# Binding the citrate lyase acyl carrier protein

A tryptophan in the target's C-terminal loop marks the site, beside a helical surface studded with arginines. The target was the citrate lyase acyl carrier protein from Vibrio, and the binder a 77-residue helical minibinder. All structures and binding outcomes here were computed, not measured.

Target: MEILQRSYAGTLESSDVLVEVSPASSCSIDVEIISSVEKQFEPAIRNVIMSTLEEMGVSAVRLSVNDKGALDCVIRARVQAAIMRAAKGNHCHQLVWGAI

Starting binder: SNYDEEILYELEDLYLEIVYTADEGLSGEISYKKAYRILKRDRHRAERIAKSGKYAEEARDLIKAAKKKMEIFKNQQ

Structure prediction before any mutation:
């Protein structure tokens, strides 16, 4: 999956996470966790983000993640939404509204 | 049009949140009580969007999905 534009998902509200996506300047994954409620949870948050990117087949991206205490399931949802919005043209076709 | 796009973004966020919450509840990563609570909140959000008119069919699909998944995690304790 190729990242072609900037996008975002989520909010800075309590228990949410703001995820901003932009194209990478190189063939790498660059994840910056800008804010966290507790620094000791940053490695776990990073693992959730990395596993979500791997599942989506993303190999080159810049992420900015501002966490306000989101659960893993919320983090996964915001990362996937932001990635889909930043990728060319296909995000609406990947959601089948009646299938879930 | 910006308002239409924001409504669609909110529905997409809810879609994915419902999916991941149910998956983590089934896997045991979060408790049944926590999964139910999140799904109930997501259902209410989708219900509000359905009343606004735009993308109401998509919102009703999410209401149905959230209700169905809530039945899995229904817990009285």
């Amino acid at each position: 999956m190729e990242i072609l534009q900037r996008s975002y998902a989520g909010t800075l509200e309590s228990s949410d996470v703001l995820v901003e996506v932009s194209p990478a300047s190189s063939c790498s994954i660059d994840v910056e966790i800008i804010s966290s409620v507790e620094k000791q949870f940053e490695p776990a948050i990073r693992n959730v983000i990395m596993s979500t990117l791997e599942e989506m087949g993303v190999s080159a991206v810049r992420l900015s993640v501002n966490d306000k205490g989101a659960l893993d399931c919320v983090i996964r949802a915001r990362v996937q939404a932001a990635i889909m919005r930043a990728a060319k043209g296909n995000h609406c076709h990947q959601l089948v509204w009646g299938a879930i | 049009s910006n308002y239409d796009e924001e409504i669609l973004y909110e529905l997409e966020d809810l879609y994915l949140e419902i999916v991941y919450t149910a998956d983590e509840g089934l896997s045991g990563e979060i408790s049944y009580k926590k999964a139910y609570r999140i799904l109930k909140r997501d259902r209410h959000r989708a219900e509000r969007i359905a009343k606004s008119g735009k993308y109401a069919e998509e919102a009703r699909d999410l209401i149905k999905a959230a209700k169905k998944k809530m039945e899995i995690f229904k817990n009285q304790q």

The binder's first helix lay across the site, while its third met target Trp97, Gly98 and Ile100. Each mutant was built from, and compared with, the incumbent, the best design up to that point. Edited positions are always the binder's.

## The C-terminal loop

Val19Ile/Lys69Arg brought a steep decline in predicted affinity from the starting design. Binder Val19 had rested against target Ile100, which Lys69 only grazed. The mutant could not be placed reliably, so neither the cause nor the responsible edit was identifiable.

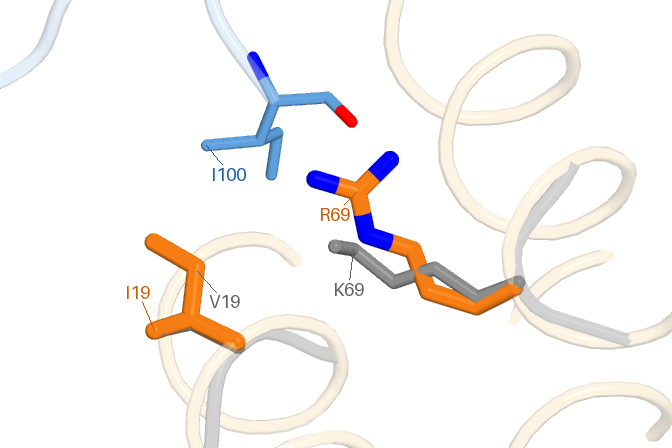
Val19Ile/Lys69Arg laid onto the earlier pose near target Ile100, with old side chains gray, new ones orange and target residues blue. Throughout, dashed lines are the polar contacts of just the one model drawn; some don't hold up in repeat predictions, and the text doesn't count them.

With Glu58Arg/Leu62Met, binding was expected to weaken greatly. Both original side chains had lain against target Trp97, and the mutant had no dependable docking position. The edits may have disturbed the tryptophan's surroundings, but their effects were inseparable.

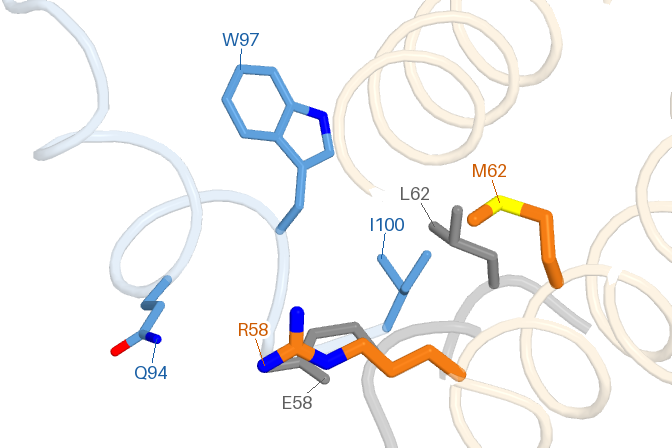
Glu58Arg/Leu62Met with target Gln94, Trp97 and Ile100.

The Leu62Phe mutant was predicted to be much the weaker binder. The ring kept leucine's contact with target Trp97 and reached Ile100, and binder Ile18 and Ile38 gained contacts. However, binder Tyr15 lost its hydrogen bond to the target's Val96 backbone, and Glu24 left target Asp72. The extra bulk probably shifted the fit.

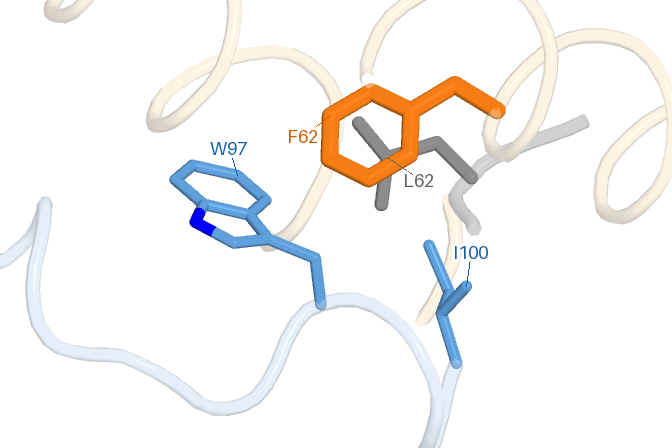
Leu62Phe with target Trp97 and Ile100.

After Glu58Phe/Lys69Val, the modelled interface was far less stable. The binder sat differently, and neither new side chain kept steady contact with the target, whereas the originals had touched target Trp97 and, lightly, Ile100. Either edit could have caused the move.

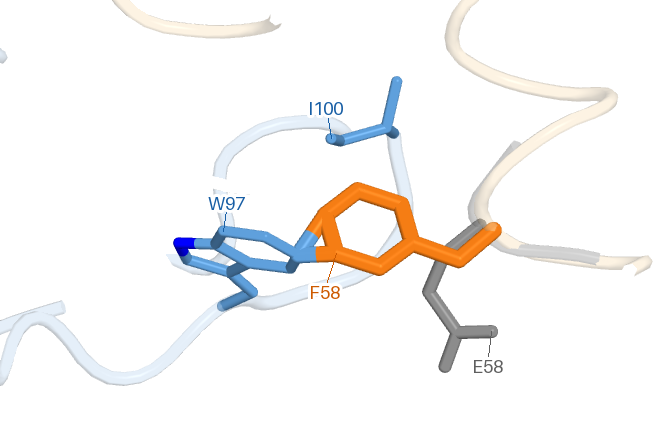
Glu58Phe near target Trp97 and Ile100, with the old binder laid onto the new pose.

## Along the first helix

For Glu24Ile, the model expected binding to fall sharply. The glutamate had touched target Asp72 and Cys73, hydrogen-bonded to the Cys73 backbone and formed a salt bridge with Arg76. Isoleucine can make neither polar interaction, which may explain why no convincing complex emerged.

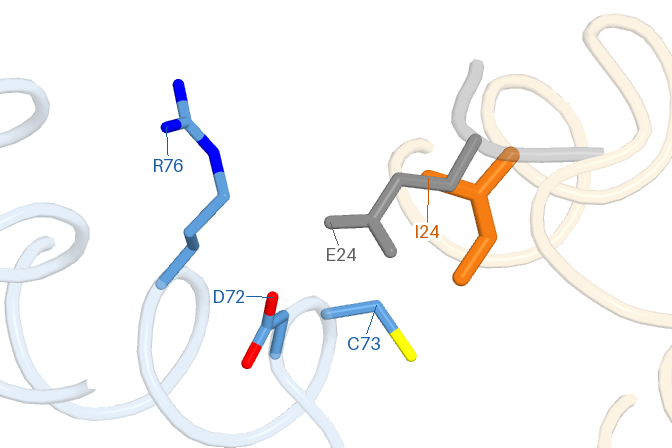
Glu24Ile with target Asp72, Cys73 and Arg76.

Asp13Trp yielded a much looser binder in the prediction. The aspartate had paired with target Arg85, and the mutant's placement was uncertain. Lost charge pairing, the bulk of the indole or both could have been responsible.

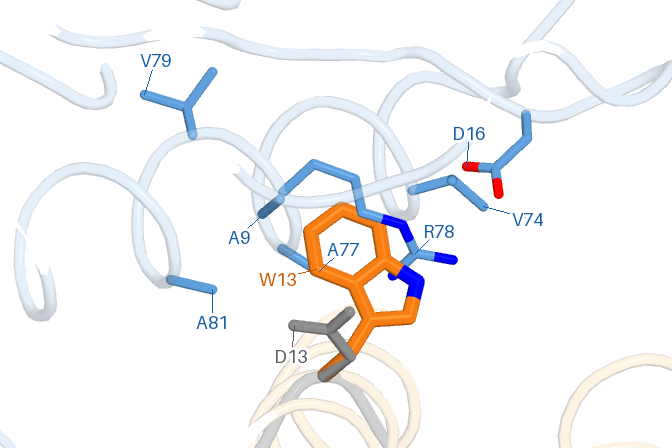
Asp13Trp laid onto the earlier pose, near target residues including Ala77, Arg78 and Ala81.

Tyr15Val caused a large drop in computed affinity. The tyrosine had spanned target Leu95, Val96, Trp97 and Ile100 and hydrogen-bonded to the Val96 backbone. Valine reached only Trp97, while binder Leu11 and Asp61 lost contact with target Trp97 and Gly98, respectively. The long, hydroxyl-tipped ring apparently held the loop against the binder.

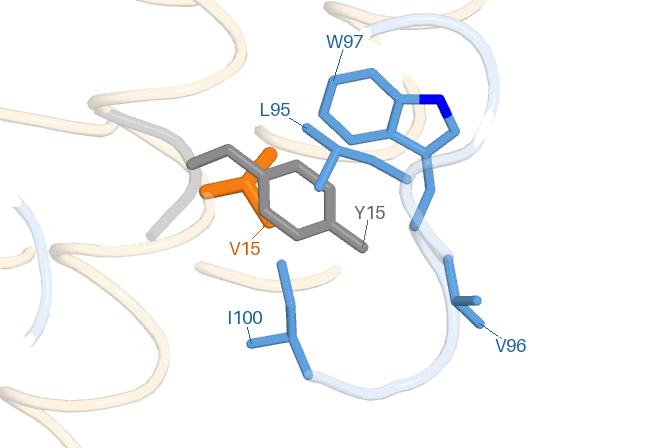
Tyr15Val with target Leu95, Val96, Trp97 and Ile100.

When Glu17Arg/Lys34Phe was applied, predicted binding weakened severely. A salt bridge to target Arg78 gave way to neighboring positive charges, and Phe34 did not maintain the lysine's faint contact with target Leu71. Repulsion was a plausible cause, although the paired edits left that unproven.

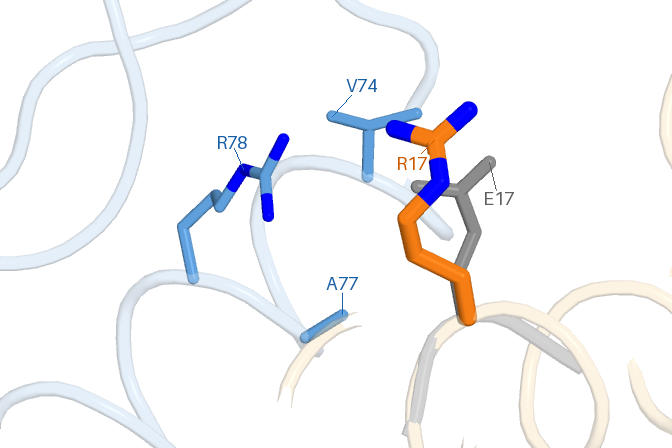
Glu17Arg with target Val74, Ala77 and Arg78.

The Leu16Phe/Asp23Arg mutant was predicted to be much the stronger binder, and became the incumbent. Phe16 retained leucine's contacts with target Ala77, Gln80 and Ala81 and extended to Met84 and Leu95. Asp23 had made no lasting contact, but Arg23 formed a salt bridge with target Glu55, despite lying near Arg76. Elsewhere, binder Lys69 gained a hydrogen bond to the target's Ile100 backbone, and Tyr15 lost its packing against Val96. Fuller hydrophobic burial and the new charge pair could both have helped.

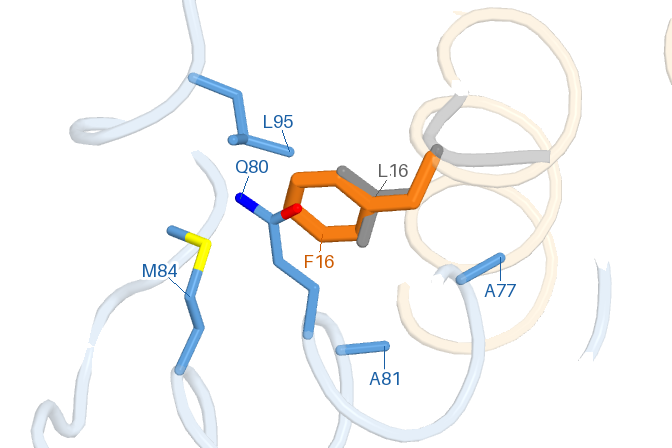
Leu16Phe with target Ala77, Gln80, Ala81, Met84 and Leu95.

## Around Trp97 and Arg85

After Glu58Ala, the modelled interface was about as stable as before, so the incumbent stayed. Alanine still touched target Trp97, although binder Tyr15 lost its hydrogen bond to the Val96 backbone. This suggested that the carboxylate at 58 contributed little, and that the tyrosine's hydrogen bond was dispensable in this design.

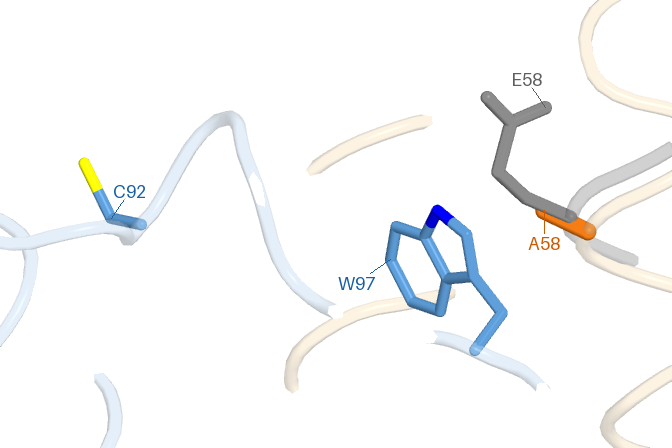
Glu58Ala with target Cys92 and Trp97.

For Glu12Gln, the model expected binding to hold, and the edit was not kept. The salt bridge with target Arg85 became a hydrogen bond, while contacts with Leu95 and Trp97 persisted. A neutral polar side chain of the same length seemed sufficient.

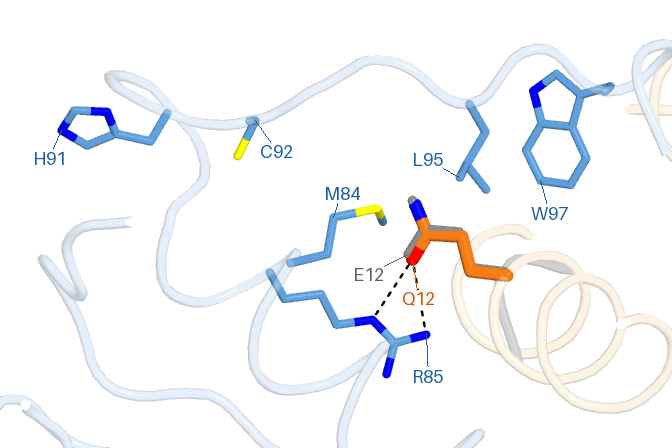
Glu12Gln with target residues including Arg85, His91, Leu95 and Trp97.

## The edges of the helical face

Arg23Lys yielded a looser predicted binder than the incumbent. The arginine had formed a salt bridge with target Glu55, which lysine only brushed. Since the charge was unchanged, arginine's reach and broad guanidinium group probably mattered. This supported a role for Arg23 in the earlier gain, without establishing Phe16's share.

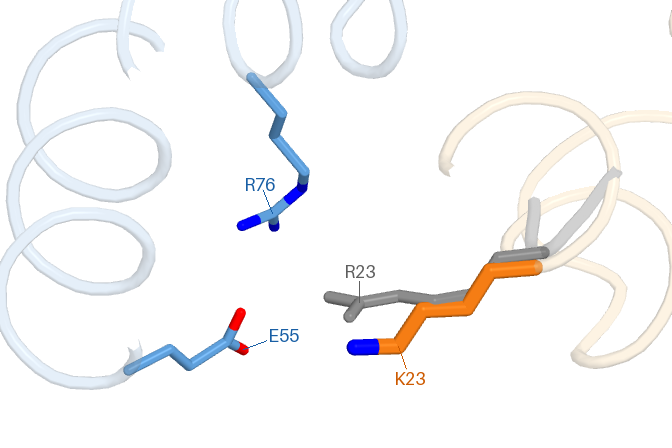
Arg23Lys with target Glu55 and Arg76.

Tyr9Asn improved predicted affinity and was carried forward in the new incumbent. Like tyrosine, asparagine lay against target Arg85 and hydrogen-bonded to it through the binder's backbone, but it added a side-chain hydrogen bond. Its short amide was apparently better placed to engage the arginine.

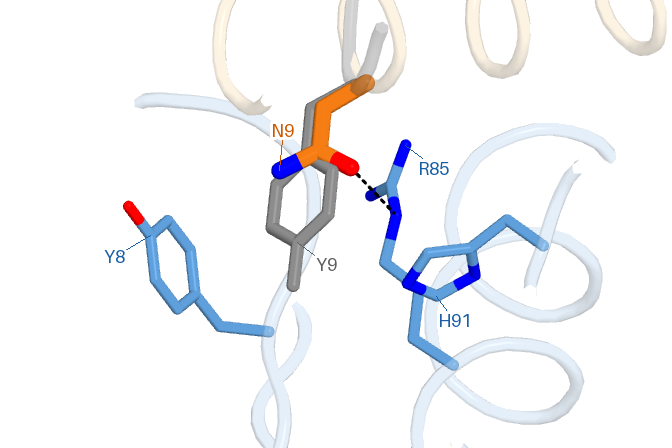
Tyr9Asn with target Tyr8, Arg85 and His91.

With Tyr20Ser, binding was expected to weaken greatly. Serine kept the hydrogen bond to target Gln80 and the contact with Cys73, but gave up the ring's packing against Arg76, Ala77 and Gln80. Farther away, binder Leu8 lost target Trp97, and Glu12 lost Met84 and Leu95. The ring seemed to seat the whole helix in a way that a hydrogen bond alone could not.

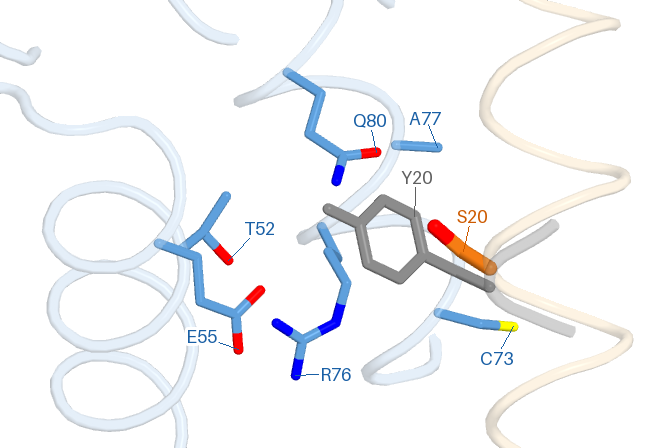
Tyr20Ser with target residues including Cys73, Arg76, Ala77 and Gln80.

## Gly98 and Arg78

The Asp61Leu/Glu71Lys mutant was predicted to be neither appreciably stronger nor weaker, and was set aside. Leucine touched target Trp97 and Gly98 as aspartate had, and binder position 71 stayed clear of the target. Binder Lys69 lost its hydrogen bond to the Ile100 backbone. Added hydrophobicity beside the loop brought no evident benefit in this combination.

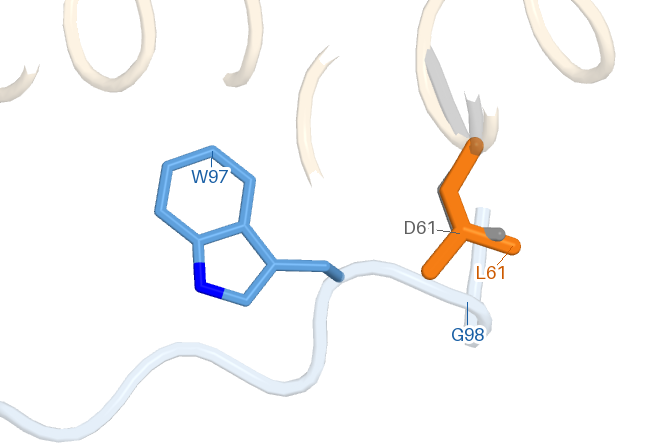
Asp61Leu with target Trp97 and Gly98.

After Glu17Tyr, the modelled interface was far less stable. The edit removed the salt bridge to target Arg78, and no trustworthy placement was found. Together with the earlier mutant carrying arginine here, this pointed to a need for negative charge at 17.

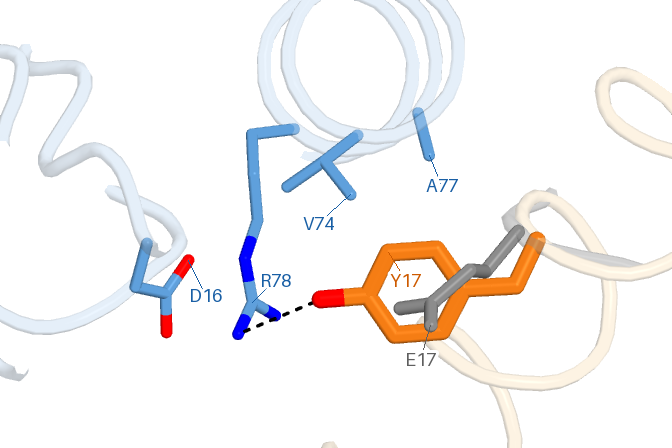
Glu17Tyr with target Asp16, Val74, Ala77 and Arg78.

## The whole interface

The best design carried Tyr9Asn/Leu16Phe/Asp23Arg. Its predicted binding was far better than the starting design's, and its interface was modelled with confidence.

Final binder: SNYDEEILNELEDLYFEIVYTAREGLSGEISYKKAYRILKRDRHRAERIAKSGKYAEEARDLIKAAKKKMEIFKNQQ

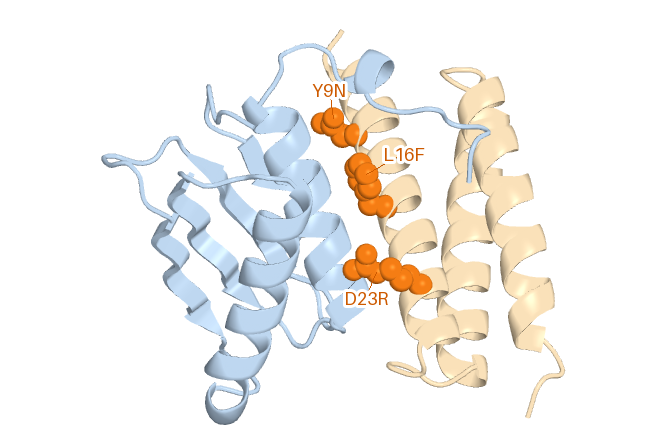
The final complex, with the target pale blue, the binder pale orange and side chains differing from the start as orange spheres.

The predictions favored an aromatic center on the binder's first helix: Tyr15 across the target's Trp97 loop, Tyr20 over Cys73, Arg76, Ala77 and Gln80, and Phe16 reaching Met84 and Leu95, though Phe16 was never tested alone.

Around that center, they favored polar partners for the target's charges: binder Asp13 and Asn9 for Arg85, Glu17 for Arg78, Glu24 for Arg76, and arginine rather than lysine at 23 for Glu55. Binder position 12 accepted glutamate or glutamine, 58 accepted alanine, and 61 accepted leucine in a paired edit.

The changes to avoid, by these predictions, were shrinking Tyr15 or Tyr20, replacing the acids at 13, 17 or 24 with hydrophobic or aromatic side chains, and enlarging Leu62 beside target Trp97.